# Fitting a helical minibinder to a Knr4/Smi1-like domain

The surface this binder covers mixes acidic side chains, a patch of aromatic and other nonpolar residues, and glycine-rich loops with exposed backbone. It belongs to a Knr4/Smi1-like domain-containing protein from Hypericibacter. A 92-residue minibinder meets it with the first and third of its three helices.

The target sequence, possibly one domain of the full protein: MSLKDFETAMRLIEENEDQADFVGPRDAALVDKAEKALGIKFPPSYRQFLLRLGAGSFGALEIYGVIDDEWEGSSVPDAVWYTLSERDEYDLPKHLLVIAAAGDGPLYCLKLGQEKEPPVIFYSPGLEEEEQDSEIAAADFGAFLLEGVRDELDA

The starting binder: SEEEDLDELRKKIYEAKFKIEKAYYKVAKGKYEEAEEEVEELFKEYKKIFSLYNKQSKKGDPKKYGKIKRYLRYLLEDLIKAKEEIEEKLSQ

Folding the sequences together gives this model.
Amino acid sequence: MSLKDFETAMRLIEENEDQADFVGPRDAALVDKAEKALGIKFPPSYRQFLLRLGAGSFGALEIYGVIDDEWEGSSVPDAVWYTLSERDEYDLPKHLLVIAAAGDGPLYCLKLGQEKEPPVIFYSPGLEEEEQDSEIAAADFGAFLLEGVRDELDA
Amino acid sequence: SEEEDLDELRKKIYEAKFKIEKAYYKVAKGKYEEAEEEVEELFKEYKKIFSLYNKQSKKGDPKKYGKIKRYLRYLLEDLIKAKEEIEEKLSQ
Repeated sequence: MSLKDFETAMRLIEENEDQADFVGPRDAALVDKAEKALGIKFPPSYRQFLLRLGAGSFGALEIYGVIDDEWEGSSVPDAVWYTLSERDEYDLPKHLLVIAAAGDGPLYCLKLGQEKEPPVIFYSPGLEEEEQDSEIAAADFGAFLLEGVRDELDA
Repeated sequence: SEEEDLDELRKKIYEAKFKIEKAYYKVAKGKYEEAEEEVEELFKEYKKIFSLYNKQSKKGDPKKYGKIKRYLRYLLEDLIKAKEEIEEKLSQ
């Protein structure tokens, strides 16, 4: 499901290159290093995103990923830097991976756990745990990407 | 090079959008005056980025700088939205 949606999104991105602005494919060794730095395992669909696109934008849709291994002093759209910064400054739970921002406070996070392709949820830094409305934003990363690309194309 | 100039503009725009997100964290914590100060500084930063864009785009690839112009429009829209939301909170 997630990988099928990912491939559909990739075709749409390739058909609409004028809206695409990604850093490009990342080496598997760099992706493995990012997993180690975060202490997590990337879901297969998100790993494919890193290997093929890296990080970047499609229209107004910004998706954080992996740029290089200099995470200290990095910035958007570096997911490793963003996640580590949120852990350090705002106690982001270690099972959450930041993949995008809503633009008005909430973050889109992969909720890592036992699932091979976990859901994307909202997380609001600065709110206490009991104030979180961790609503599911997408069933998995592939759905998140496909829905986001389709929304940009319909805008 | 042109690609280095474009990358610098992208980085500045991304950094500004990140700071807007951080201003919303302060709004969530009720720190409205701090959020207002941060957004005011971001409007100044926006003007600097737009000035740099104008200077570079006159000599650059229109398609590539057209993407940068769209990102600047998005950034300005986000700044205006944040300013309006913070002003609403301060009036309560």

Each mutant is built on and compared with the working design, meaning the best one so far, and edited positions always belong to the binder. Every structure and outcome here reflects how a prediction model sees the interface, and none comes from an experiment.

## The acidic strand and the glycine-rich loops

What does Y to K at position 71 do? The tyrosine, on helix 3, rests against the target's D21 and hydrogen bonds to it.

Result: Computed binding goes up, and the edit is kept. The lysine still touches D21, now through a salt bridge, and adds a hydrogen bond to the target's S57. A positive charge probably suits this acidic spot better than a neutral hydroxyl.

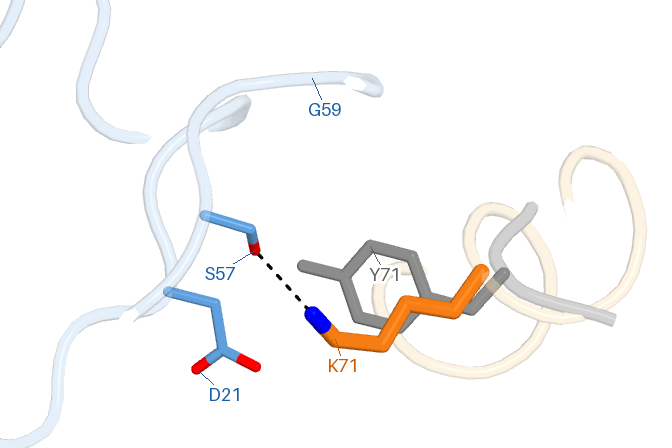
Y to K at position 71, with the old side chain in gray, the new one in orange, and target residues D21, S57 and G59 in blue. Dashes in these pictures mark polar contacts in a single prediction; the discussion ignores those that don't recur across predictions.

How does Y to K at position 24 fare? This helix 1 ring lies along the target loop of G103, D104 and G105.

Result: The edit is predicted to be very harmful, so the tyrosine stays. The binder cannot be placed reliably, leaving no new contacts to interpret. A flat ring may cover the exposed backbone in a way that flexible lysine cannot, even with an acid nearby.

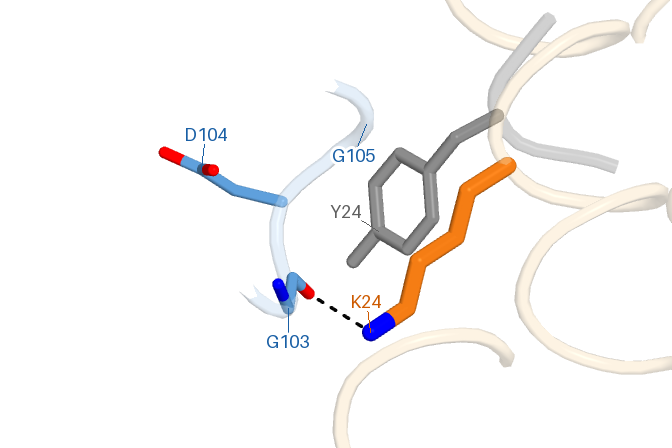
Y to K at position 24, beside target residues G103, D104 and G105.

What about Y to N at position 14 together with Y to S at position 24? The first tyrosine, also on helix 1, touches the target's E62, V76 and P77, while the second covers the G103 loop.

Result: Computed binding goes down, and both edits are dropped. The asparagine touches only V76 and bonds to its backbone, while the serine bonds to the G103 backbone and touches D104. The binder's E21 also loses its hydrogen bond to target G105, and binder K22 its contact with target Y90. The new bonds seem a poor trade for two broad rings, though neither edit can be blamed alone.

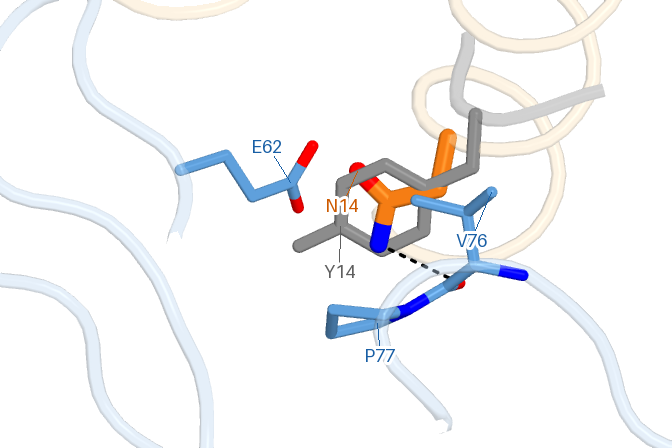
Y to N at position 14, with target residues E62, V76 and P77.

What happens with Y to L at position 74? On helix 3, this tyrosine leans on the target's G59 and A60.

Result: The swap is predicted to be harmless but no improvement, and it is not kept. Leucine reaches only A60. Elsewhere, binder K17 gains contact with target E62, and binder R70 loses its bond to the target's D18 backbone. A ring appears dispensable here.

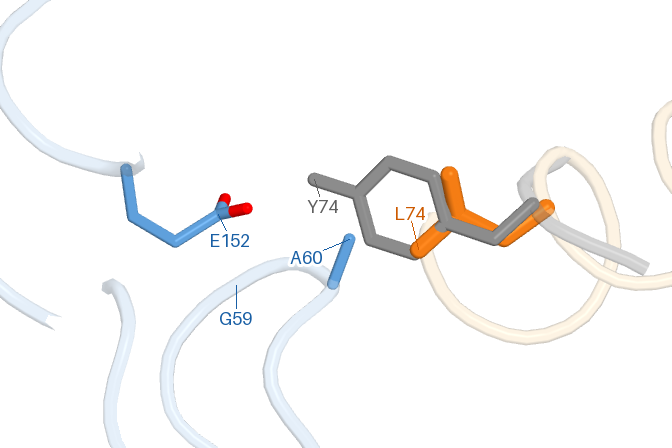
Y to L at position 74, near target residues G59, A60 and E152.

## The aromatic patch and the scaffold behind it

What comes of Y to V at position 25? This helix 1 tyrosine hydrogen bonds to the target's E86 and sits against its Y90 and P125.

Result: Valine is predicted to stabilize the complex and joins the working design. It gives up the hydrogen bond but still touches Y90 and P125, which suggests that a compact nonpolar side chain fits this space more comfortably.

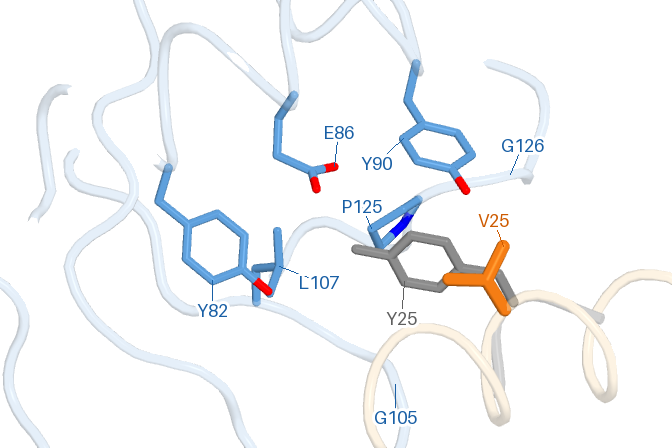
Y to V at position 25, among target residues including E86, Y90 and P125.

How does the complex respond to F to Y at position 18 plus N to E at position 54? The helix 1 phenylalanine nestles against the target's V76, W81 and Y82, while the helix 2 asparagine has no lasting target contact.

Result: The pair is predicted to be helpful, and both carry forward. Tyrosine keeps the same three partners, and the glutamate finds none. The contacts do not show which edit matters or why.

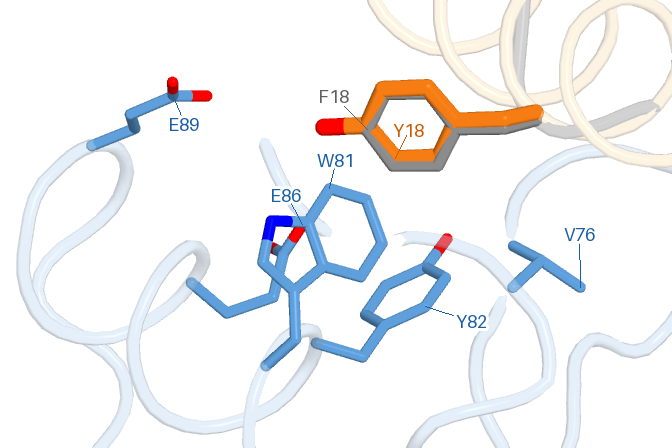
F to Y at position 18, with target residues including V76, W81 and Y82.

Does E to L at position 33 change anything? This helix 2 glutamate has no regular partner on the target.

Result: Computed binding holds level, and the glutamate stays. Leucine does not engage the target either.

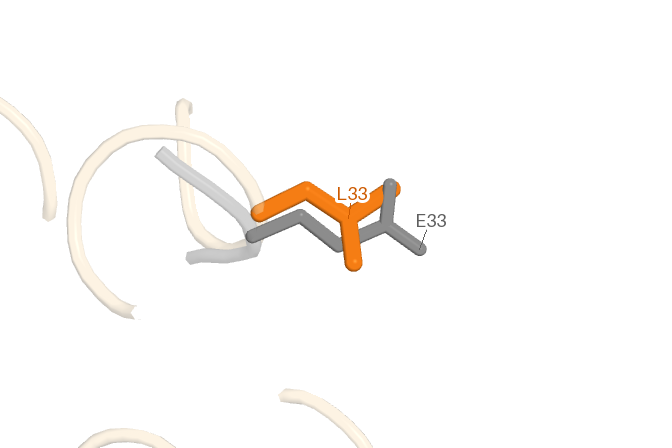
E to L at position 33, with no target residue near enough to draw.

What follows from Y to K at position 32, D to A at position 78 and S to A at position 91? The first is on helix 2, the others are on helix 3, and none consistently touches the target.

Result: Computed binding rises, and all three are adopted. The new residues make no lasting target contact, but the interface shifts. Binder K17 gains a salt bridge to target E62, and binder E21 gains a bond to the target's D104 backbone and contact with its G105, which binder Y24 stops touching. Alanine favors helices, so the effect may be indirect, but no single edit can take the credit.

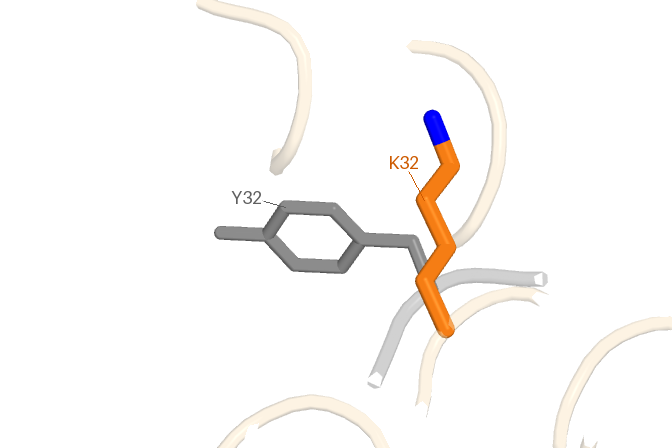
Y to K at position 32, with no target residue close enough to show.

What about V to M at position 25? The valine sits against the target's Y90 and P125.

Result: Methionine is predicted to destabilize the complex, so valine remains. The longer chain touches P125 but loses Y90. Since tyrosine touches both and also trails valine, a short, branched shape may matter more than the Y90 contact alone.

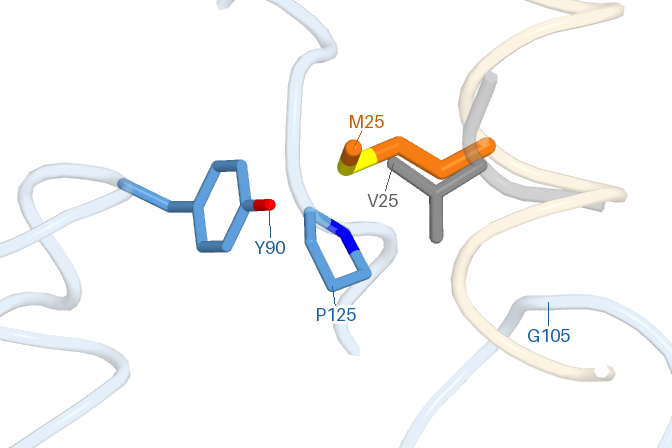
V to M at position 25, with target residues Y90, G105 and P125.

How do A to V at position 16, E to K at position 37 and R to K at position 73 work together? They lie on helices 1, 2 and 3 respectively, all without a persistent target contact.

Result: Together they are predicted to be helpful, and they enter the working design. None gains a partner itself, but binder Y14 adds a hydrogen bond to target E62, and binder R70 a salt bridge to target D18. Binder K17 loses its close packing against E62. The helices may settle differently, though the responsible edit is unknown.

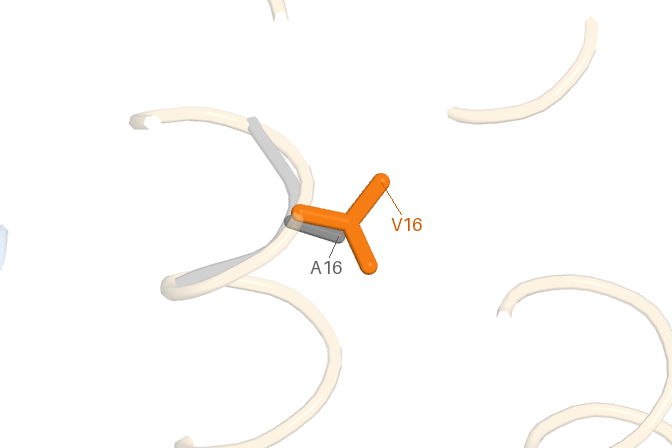
A to V at position 16, with no target residue in drawing range.

## The outer faces and the rim

What is the effect of E to I at position 8, K to E at position 47 and L to I at position 90? Again there is one per helix, and none holds on to the target.

Result: The mutant is predicted to be neutral and is set aside. The replacements also lack steady contacts.

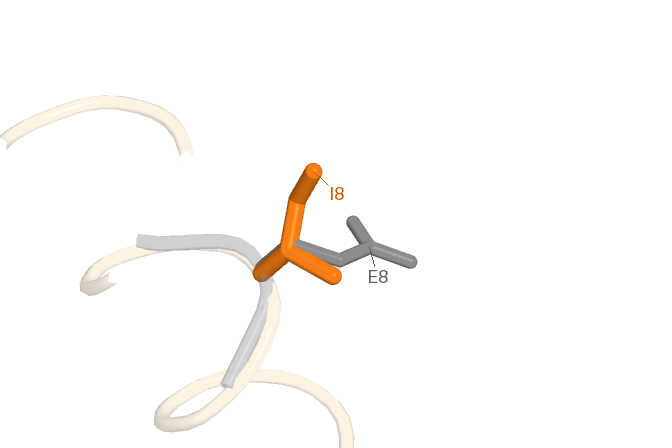
E to I at position 8, with no target residue near enough to appear.

What does E to Q at position 85 bring? This helix 3 glutamate sits near another negative charge, the target's D104.

Result: Computed binding is about the same, so the working design stands. Glutamine removes the like-charge pairing and only grazes D104, which suggests that any repulsion costs little.

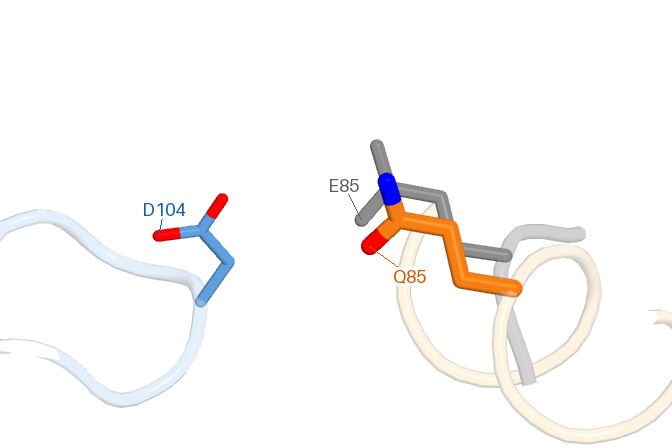
E to Q at position 85, beside target residue D104.

## Along the contact helices and around them

What happens with Y to L at position 14, E to K at position 21 and K to F at position 22, all on helix 1? The tyrosine bonds to the target's E62 and touches its V76 and P77. The glutamate touches target A101 and bonds to the backbone of G103 and G105, and the lysine pairs with target E86.

Result: Computed binding falls sharply, and the mutant is discarded. Leucine keeps the packing but not the hydrogen bond. The new lysine leaves the loop for the target's Y82 and E86, the phenylalanine meets target Y90, and binder R70 loses its salt bridge to target D18. Releasing the loop backbone is a plausible cause, but it is not tested alone.

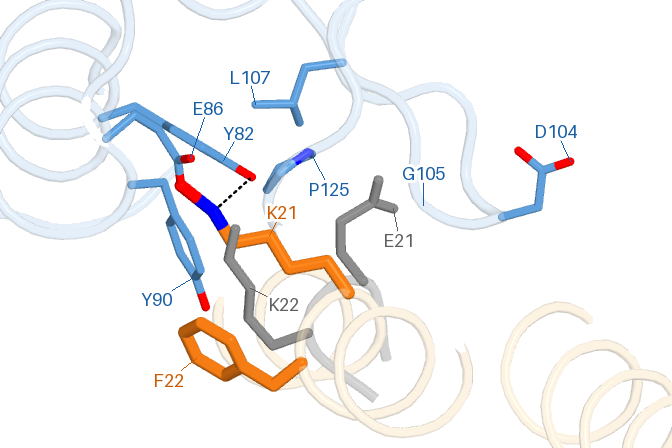
E to K at position 21 and K to F at position 22, with target residues including Y82, E86, Y90 and G105.

How do K to R at position 29, K to Y at position 67 and Y to P at position 74 fare? The helix 1 lysine touches target G126. On helix 3, the other lysine touches target D18 and bonds to the A20 backbone, while the tyrosine covers target G59 and A60.

Result: This set is predicted to destabilize the complex severely and is dropped. Arginine keeps G126, the new tyrosine touches D18 and bonds to the target's E17 backbone, and proline reaches only A60. The salt bridge from binder R70 disappears too. Leucine at position 74 loses G59 at no clear cost, so proline's tendency to break helices is a likelier culprit, though the other edits may contribute.

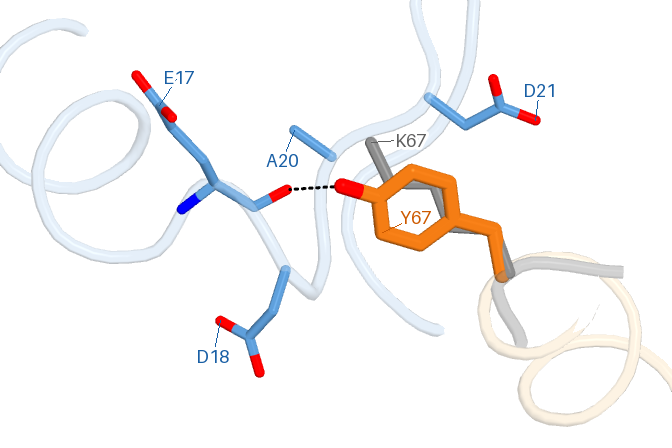
K to Y at position 67, with target residues E17, D18, A20 and D21.

What comes of E to K at position 36 with K to A at position 89? These residues, on helices 2 and 3, have no stable target contact.

Result: The pair is predicted to be harmless, with no gain, and is left out. Neither new residue engages the target, and binder R70 loses its salt bridge to target D18 without an evident penalty.

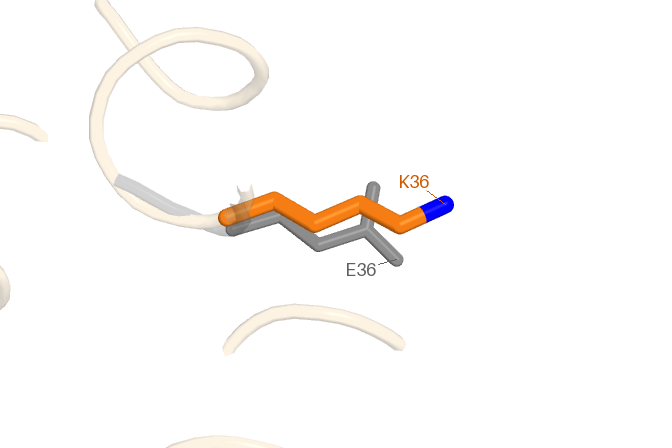
E to K at position 36, with no target residue close enough to draw.

What about K to R at position 19, E to D at position 38 and K to E at position 58? The first is on helix 1, the others are on helix 2, and none has a regular target partner.

Result: Computed binding hardly moves, and the edits are not retained. Their side chains pick up no lasting target contacts.

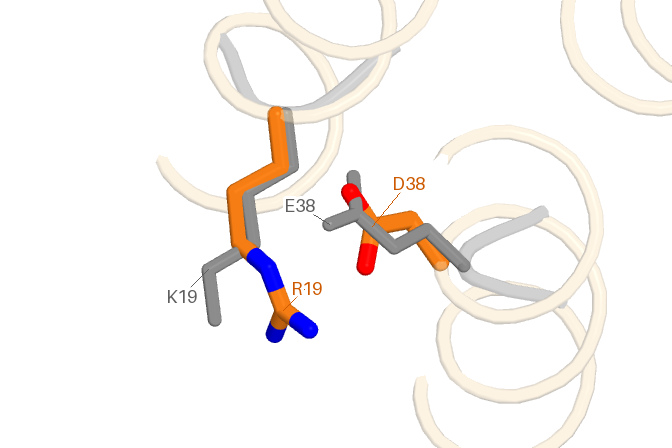
K to R at position 19 and E to D at position 38, with no target residue near enough to show.

## The whole interface

The best design overall is the working design as it now stands: SEEEDLDELRKKIYEVKYKIEKAYVKVAKGKKEEAEKEVEELFKEYKKIFSLYEKQSKKGDPKKYGKIKRKLKYLLEALIKAKEEIEEKLAQ

Its new residues are V16, Y18, V25, K32, K37, E54, K71, K73, A78 and A91. Its predicted binding is far better than that of the start, and its interface is modelled with confidence.

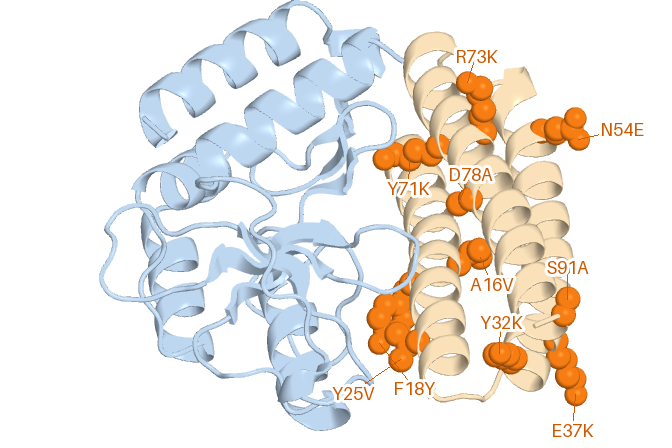
The final complex, with the target in pale blue, the binder in pale orange, and side chains that differ from the start as orange spheres.

The predictions favor a binder that answers this target's acids with positive charges: R10 and K71 for target D21, K17 for target E62, K22 for target E86, and R70 for target D18. Of these, only K71 is tested alone. Binder position 21 appears to want the opposite charge, a glutamate that can accept hydrogen bonds from the target's G103 and G105 backbone.

They also favor aromatic rings along helix 1, with position 14 over the target's V76 and P77, position 18 against its W81 and Y82, and position 24 on its G103 loop. Position 25 does best with compact valine, and position 74 accepts tyrosine or leucine.

The predictions argue against lysine at position 24 and long or bulky side chains at 25. With less certainty, because these edits come in groups, they also discourage small polar residues at 14 and 24, a charge reversal at 21, and proline within helix 3.